User: How can a small binder grip a surface where aromatic and aliphatic side chains sit among serines and charged groups? The target is an ABM domain-containing protein from Bacillaceae.

Target sequence: MFVKLYSYHIKSDKEEEYLKIQQEADGIYSSFIDEKTLHLQSKKDKTKWLEIHIYKNEKIYNDCIQIIDRQPEIQVLYKRFLEVITSNEEMAEEDYQLIDLKANRIRTGD

Starting minibinder: GKEEKEIKKLRKELEELVPIDKKEFEELFEGIKKGNINLNHVKKIKDKKKKRKAVKIAAEISNLFKEIEKSQ

This is the structural model for those sequences.
């Protein structure tokens, strides 16, 4: 499975708006593409978040995500999101391959 | 060639999934050909699995047209 990870800080007084934005975005993306989304808040710094998206494979992500990103309602949500993060420049994006150690017998031992 | 045959197959599959008339379908398809996929037509699909399949098919058709353009 292909994974996109985003990390950023949310303004301390904007957490409720952030969660509303993420709920609305998830509703739109999940209606058009099969994905799982996780939102992780740091226990040490309540303003720090990880946003994790899991796709069946990278081809589905590459083919479909830009189509959805171009929708006006998504562009509006993105503009609202930029207003709740503390800095656009500190936002990080990383790509991962999800490895399922219990599937496909990838284990080399017991 | 090979791309054109696959586009014909995928076009038929997409037309069967999207509950719109022939005029609206031609508008959707011309957008897909140009890389502009109008999700307002795809939203009309009630079944979530069919809707997701339609998005995948539309994206594939758009990619095949891009491959044809590169080979010309």
């Amino acid at each position: 499975m292909f994974v996109k990870l985003y990390s950023y800080h949310i303004k301390s007084d904007k957490e409720e708006e952030y969660l509303k934005i993420q709920q609305e975005a998830d509703g739109i993306y999940s209606s058009f593409i099969d994905e799982k989304t996780l939102h992780l808040q740091s226990k040490k710094d309540k303003t720090k978040w990880l946003e994790i998206h899991i796709y069946k494979n990278e081809k589905i992500y590459n083919d479909c995500i830009q189509i959805i990103d171009r929708q006006p309602e998504i562009q509006v949500l993105y503009k609202r999101f930029l207003e709740v993060i503390t800095s656009n420049e500190e936002m990080a994006e990383e790509d991962y391959q999800l490895i399922d150690l219990k599937a496909n017998r990838i284990r080399t031992g017991d | 060639g090979k791309e054109e045959k696959e586009i014909k197959k995928l076009r038929k599959e997409l037309e069967e999934l999207v509950p719109i008339d022939k005029k609206e379908f031609e508008e959707l398809f011309e957008g897909i050909k140009k890389g502009n996929i109008n999700l307002n037509h795809v939203k009309k699909i009630k079944d979530k699995k069919k809707k997701r399949k339609a998005v995948k098919i539309a994206a594939e058709i758009s990619n095949l047209f891009k491959e044809i353009e590169k080979s010309q």

Reply: It has to cover nonpolar target residues such as F32, I67 and I68 while accommodating their charged neighbours, including D34, K59 and D63. Every structure and binding outcome here is computed rather than measured.

User: Binder V55, in helix 4, rests against target F32 and C64. Would V55→Y be a step backward?

Reply: Yes, predicted binding worsens, and the start remains the incumbent, the best design so far. No reliable bound arrangement emerges, though tyrosine may simply be too bulky here.

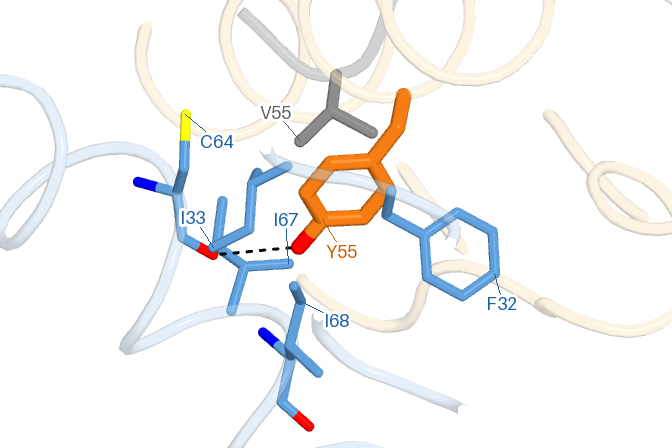
V55→Y near target F32 and C64, with the old side chain gray, the new one orange and target residues blue. Here and below, any dashes link polar atoms that lie close in one sampled model; some don't hold up in repeat predictions, and the text doesn't count them.

User: In binder helix 4, K51 touches target F32, and N63 hydrogen-bonds to target D63. Binder R52 contacts target F32, I33 and D34, forming a salt bridge with D34 and a hydrogen bond to the S30 backbone. Would K51→Y, R52→Q and N63→Y together bind weaker or stronger?

Reply: Weaker, the prediction says, with no trustworthy placement. Glutamine cannot keep the salt bridge, but the blame cannot be assigned to any single replacement.

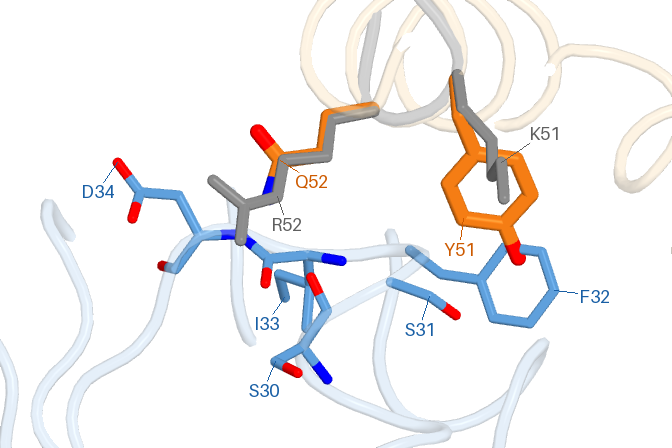
R52→Q and K51→Y, overlaid on the earlier pose beside target S30 through D34.

User: Binder K43, in helix 3, lies against target F32 and pairs with target E73. Is the K43→M variant tighter or looser?

Reply: Looser, as modelled, and its position is uncertain. Methionine keeps a long, flexible chain, so the missing charge may be the problem.

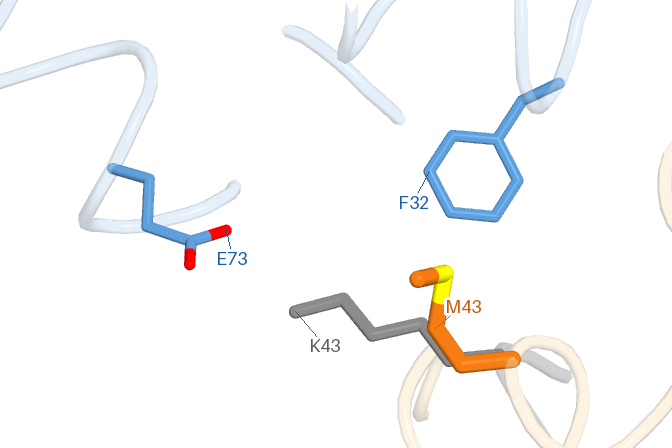
K43→M beside target F32 and E73.

User: Consider L39→F in binder helix 3, where leucine nestles among target F32, I67, I68 and Q71. Does it raise, lower or preserve binding?

Reply: It lowers predicted binding. The new contacts are unresolved, but a rigid ring may fit poorly where a branched chain sat.

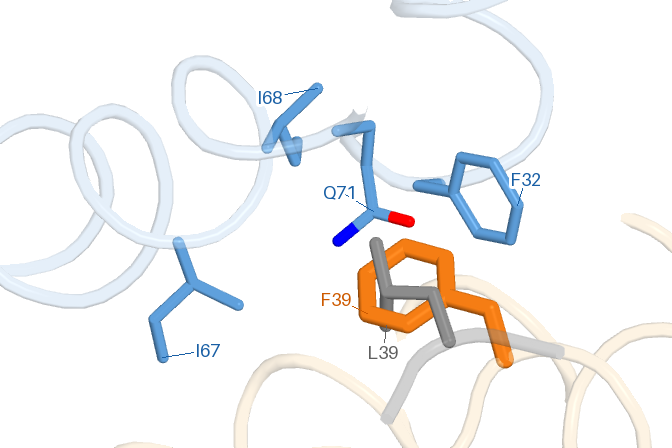
L39→F among target F32, I67, I68 and Q71.

User: Does K43→I, replacing the binder lysine that meets target F32 and E73, enhance binding?

Reply: No, it is expected to reduce binding, and no dependable complex emerges. Both nonpolar replacements fall short, suggesting that hydrophobic contact alone cannot stand in for this lysine.

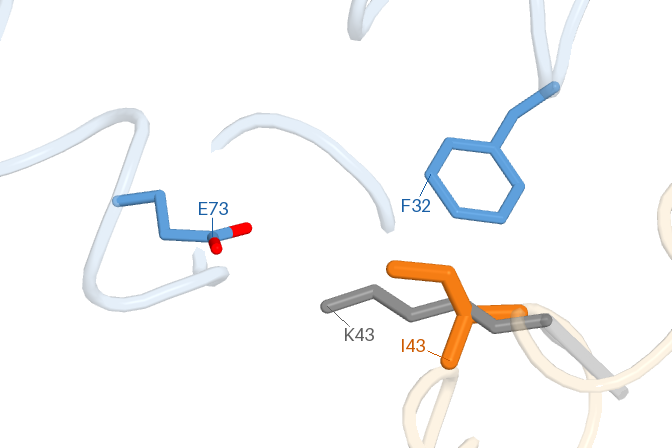
K43→I beside target F32 and E73.

User: Would R52→L alone be a step backward, given the binder arginine's contacts with target S30, F32, I33 and D34?

Reply: Yes, computed binding worsens, with no clear docking position. Leucine's side chain offers neither a salt bridge nor a hydrogen bond, which probably explains the loss.

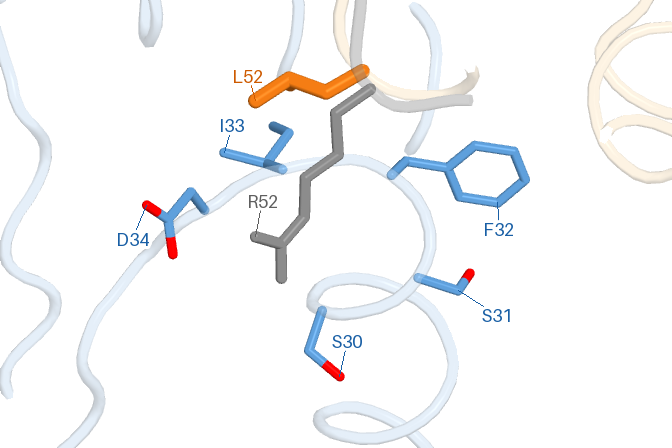
R52→L beside target S30 through D34.

User: Binder K56, in helix 4, only grazes target C64. Would the K56→I variant bind weaker or stronger?

Reply: Stronger, according to the prediction, so it becomes the incumbent. Isoleucine also just brushes C64, so the contacts do not explain the gain. A compact, uncharged side chain may suit this edge of the site.

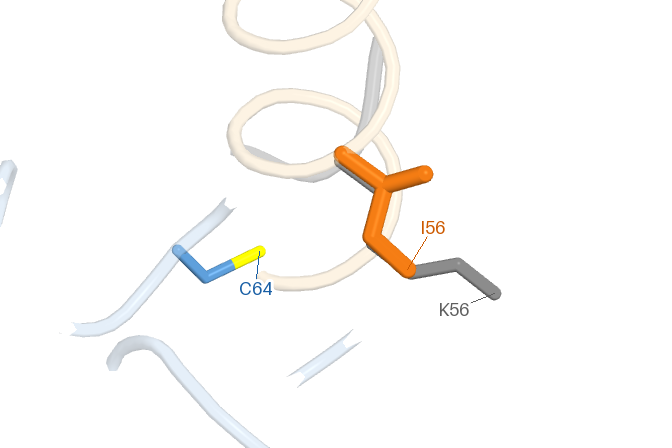
K56→I near target C64.

User: Is the I56→F variant, enlarging that same binder residue at the fringe of target C64, tighter or looser than the incumbent?

Reply: Looser by prediction, so I56 stays. The ring reaches target K59, and binder R52 gains a hydrogen bond to the target I33 backbone. These additions leave the loss unexplained: extra contacts need not mean a better design.

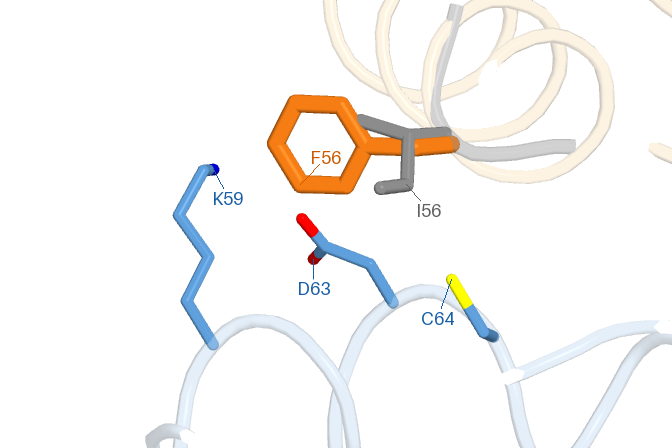
I56→F near target K59, D63 and C64.

User: Consider G35→S, R52→A and V55→I together. The backbone of binder loop residue G35 hydrogen-bonds to target R70, while R52 pairs with target D34 and V55 meets target F32 and C64. Does binding rise, fall or hold?

Reply: Predicted binding falls sharply, and the binder has no convincing placement. Losing arginine is a plausible cause, given R52→L, but the other replacements may contribute.

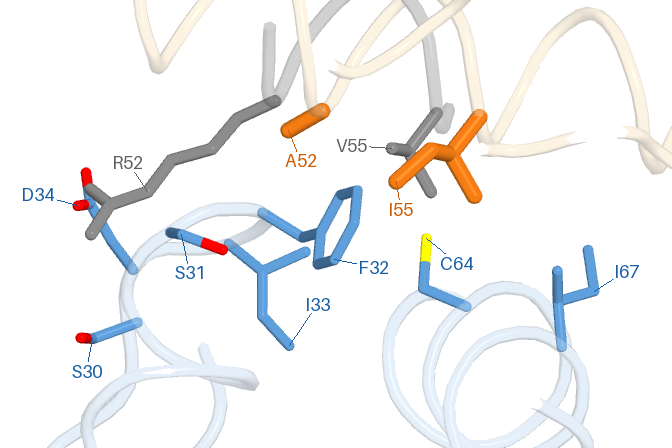
R52→A and V55→I near target F32, D34 and C64.

User: Does combining K51→N, R52→K and A59→T enhance binding? In binder helix 4, K51 touches target F32, R52 engages target S30 and F32 through D34, and A59 sits against target D63.

Reply: No, modelled binding drops greatly, without a reliable complex. Keeping a positive charge at position 52 is not enough in this combination, though the individual effects cannot be separated.

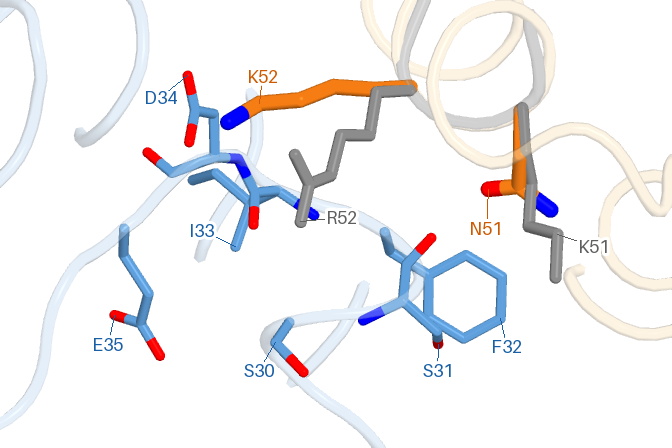
R52→K and K51→N, overlaid on the earlier pose beside target S30 through E35.

User: Would L39→Y be a step backward, at the binder leucine touching target F32, I67, I68 and Q71?

Reply: Yes, predicted binding worsens greatly, and the bound geometry is uncertain. As with phenylalanine, the ring probably fits badly, and burying a hydroxyl could add a cost.

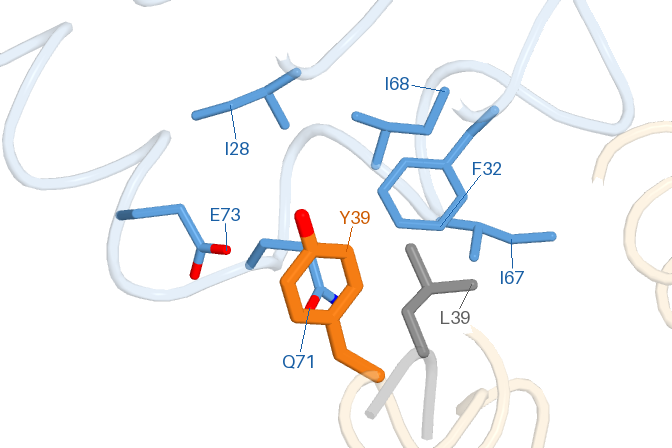
L39→Y, overlaid on the earlier pose among target F32, I67, I68 and Q71.

User: Binder loop residue I37 leans on target I67. Would the I37→V variant bind weaker or stronger?

Reply: Stronger, as computed, and V37 joins I56 in the incumbent. Valine keeps the contact with target I67 using one less carbon. It may sit more comfortably, but the contacts reveal no clear cause.

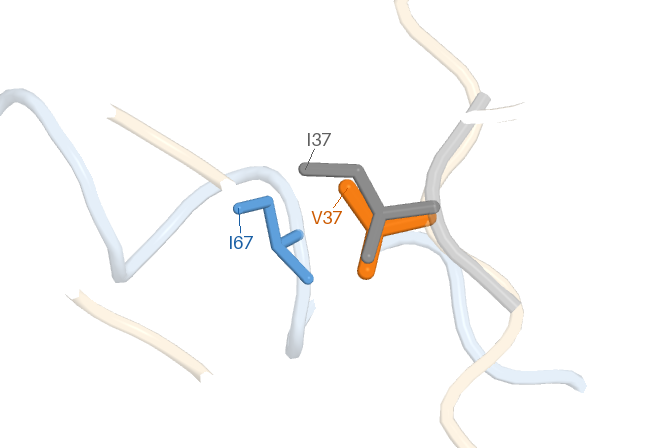
I37→V beside target I67.

User: Binder V42 in helix 3 touches target F32, K51 now meets target S31 and F32, and S71 in helix 4 has no lasting target contact. Is the variant with V42→L, K51→R and S71→E tighter or looser?

Reply: Tighter in the prediction, so all three carry forward. R51 keeps the F32 contact and hydrogen-bonds to the target S31 backbone, while L42 and E71 make no consistent contact. Arginine's guanidinium group suits backbone carbonyls, which may help, but no variant isolates its contribution.

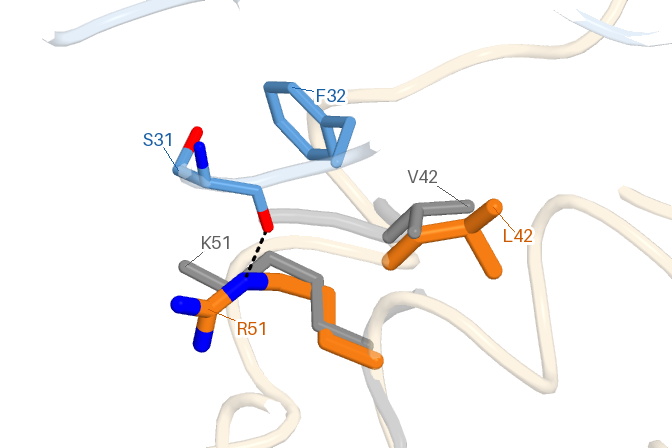
K51→R and V42→L near target S31 and F32.

User: Consider N63→Y alone, replacing the binder asparagine that hydrogen-bonds to target D63. Does it raise, lower or preserve binding?

Reply: It lowers expected binding. Tyrosine finds no stable partner on the target, probably because it is too long to reproduce the short amide's bond.

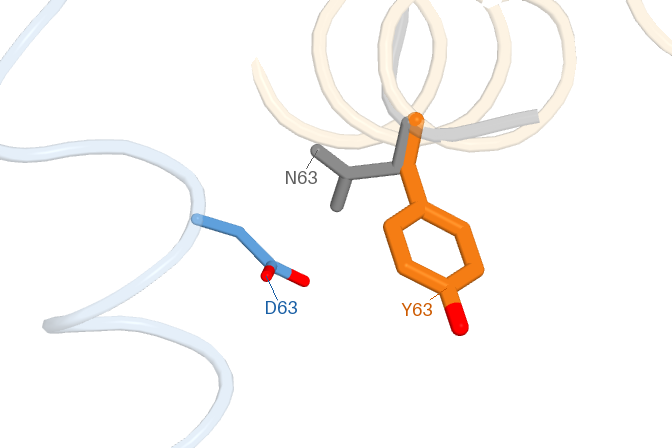
N63→Y near target D63.

User: Does L39→Q enhance binding, where the binder leucine meets target F32, I67, I68 and Q71?

Reply: No, it greatly reduces predicted binding and leaves no credible placement. Glutamine is near leucine in size, so its polarity is the likely liability in this mostly oily patch.

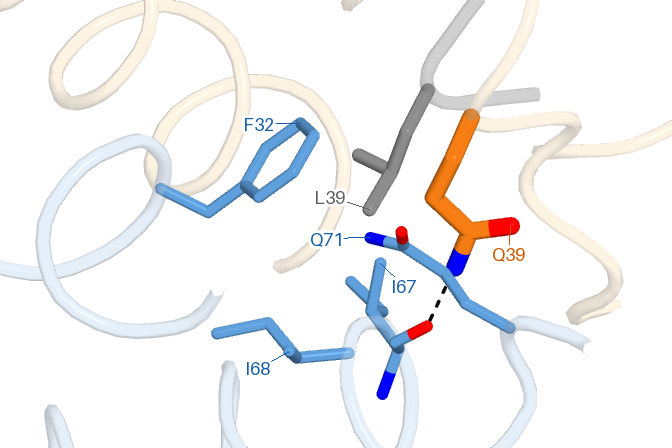
L39→Q among target F32, I67, I68 and Q71.

User: Would L39→A, shortening that leucine within the same patch, be a step backward?

Reply: Yes, modelled binding worsens. Alanine still touches target F32 and Q71 but loses I67 and I68, apparently lacking the reach. A new contact between binder K48 and target S31 does not make up for it.

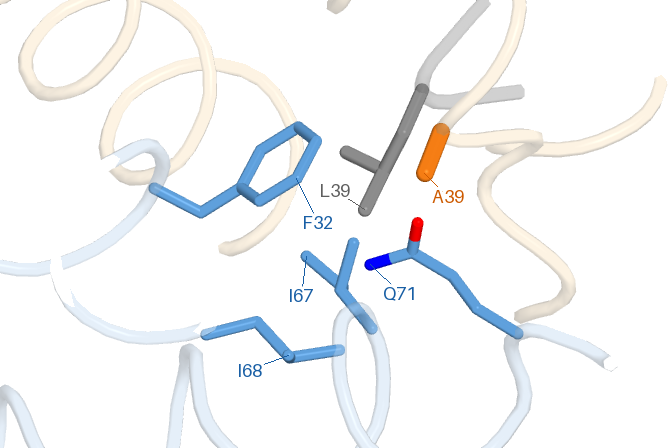
L39→A among target F32, I67, I68 and Q71.

User: Which design comes out best overall?

Reply: The incumbent carrying I37→V, V42→L, K51→R, K56→I and S71→E. It is predicted to bind far better than the start, with a confidently modelled interface.

Final sequence: GKEEKEIKKLRKELEELVPIDKKEFEELFEGIKKGNVNLNHLKKIKDKKKRRKAVIIAAEISNLFKEIEKEQ

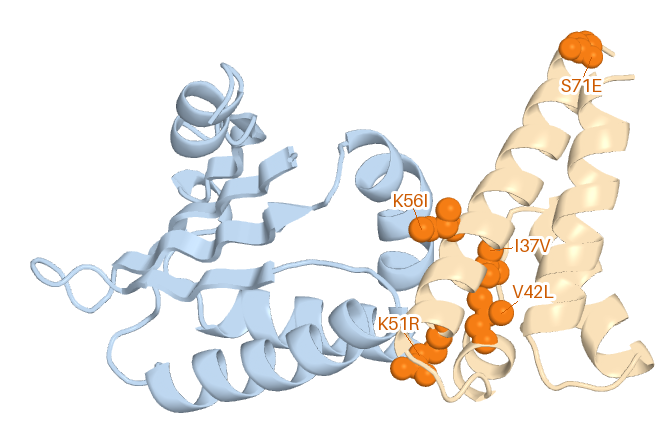
The whole final complex, with the target pale blue, the binder pale orange and side chains that differ from the start as orange spheres.

User: What does this target want from a binder?

Reply: The predictions favor moderately sized aliphatic side chains over the target's nonpolar patch: binder L39 against F32, I67 and I68, binder V55 against F32 and C64, and binder V37 against I67. At binder position 56 they prefer isoleucine, which meets target I60 in the final complex, over lysine or phenylalanine.

Around that patch, they favor keeping polar partners. Binder R52 pairs with target D34 and bonds to the S30 backbone, and binder N63 bonds to target D63. Lysine is preferred at binder position 43, although in the final complex it touches target F32 without the E73 salt bridge. The best design also places binder R51 at the target S31 backbone, G35 at target R70, A59 at target D63 and E60 at target K59, though none is examined alone, and E60 lies near the like charge of target D63.

The predictions argue against aromatic rings at binder positions 39, 55, 56 and 63, a polar or very small residue at 39, and nonpolar replacements for K43 or R52.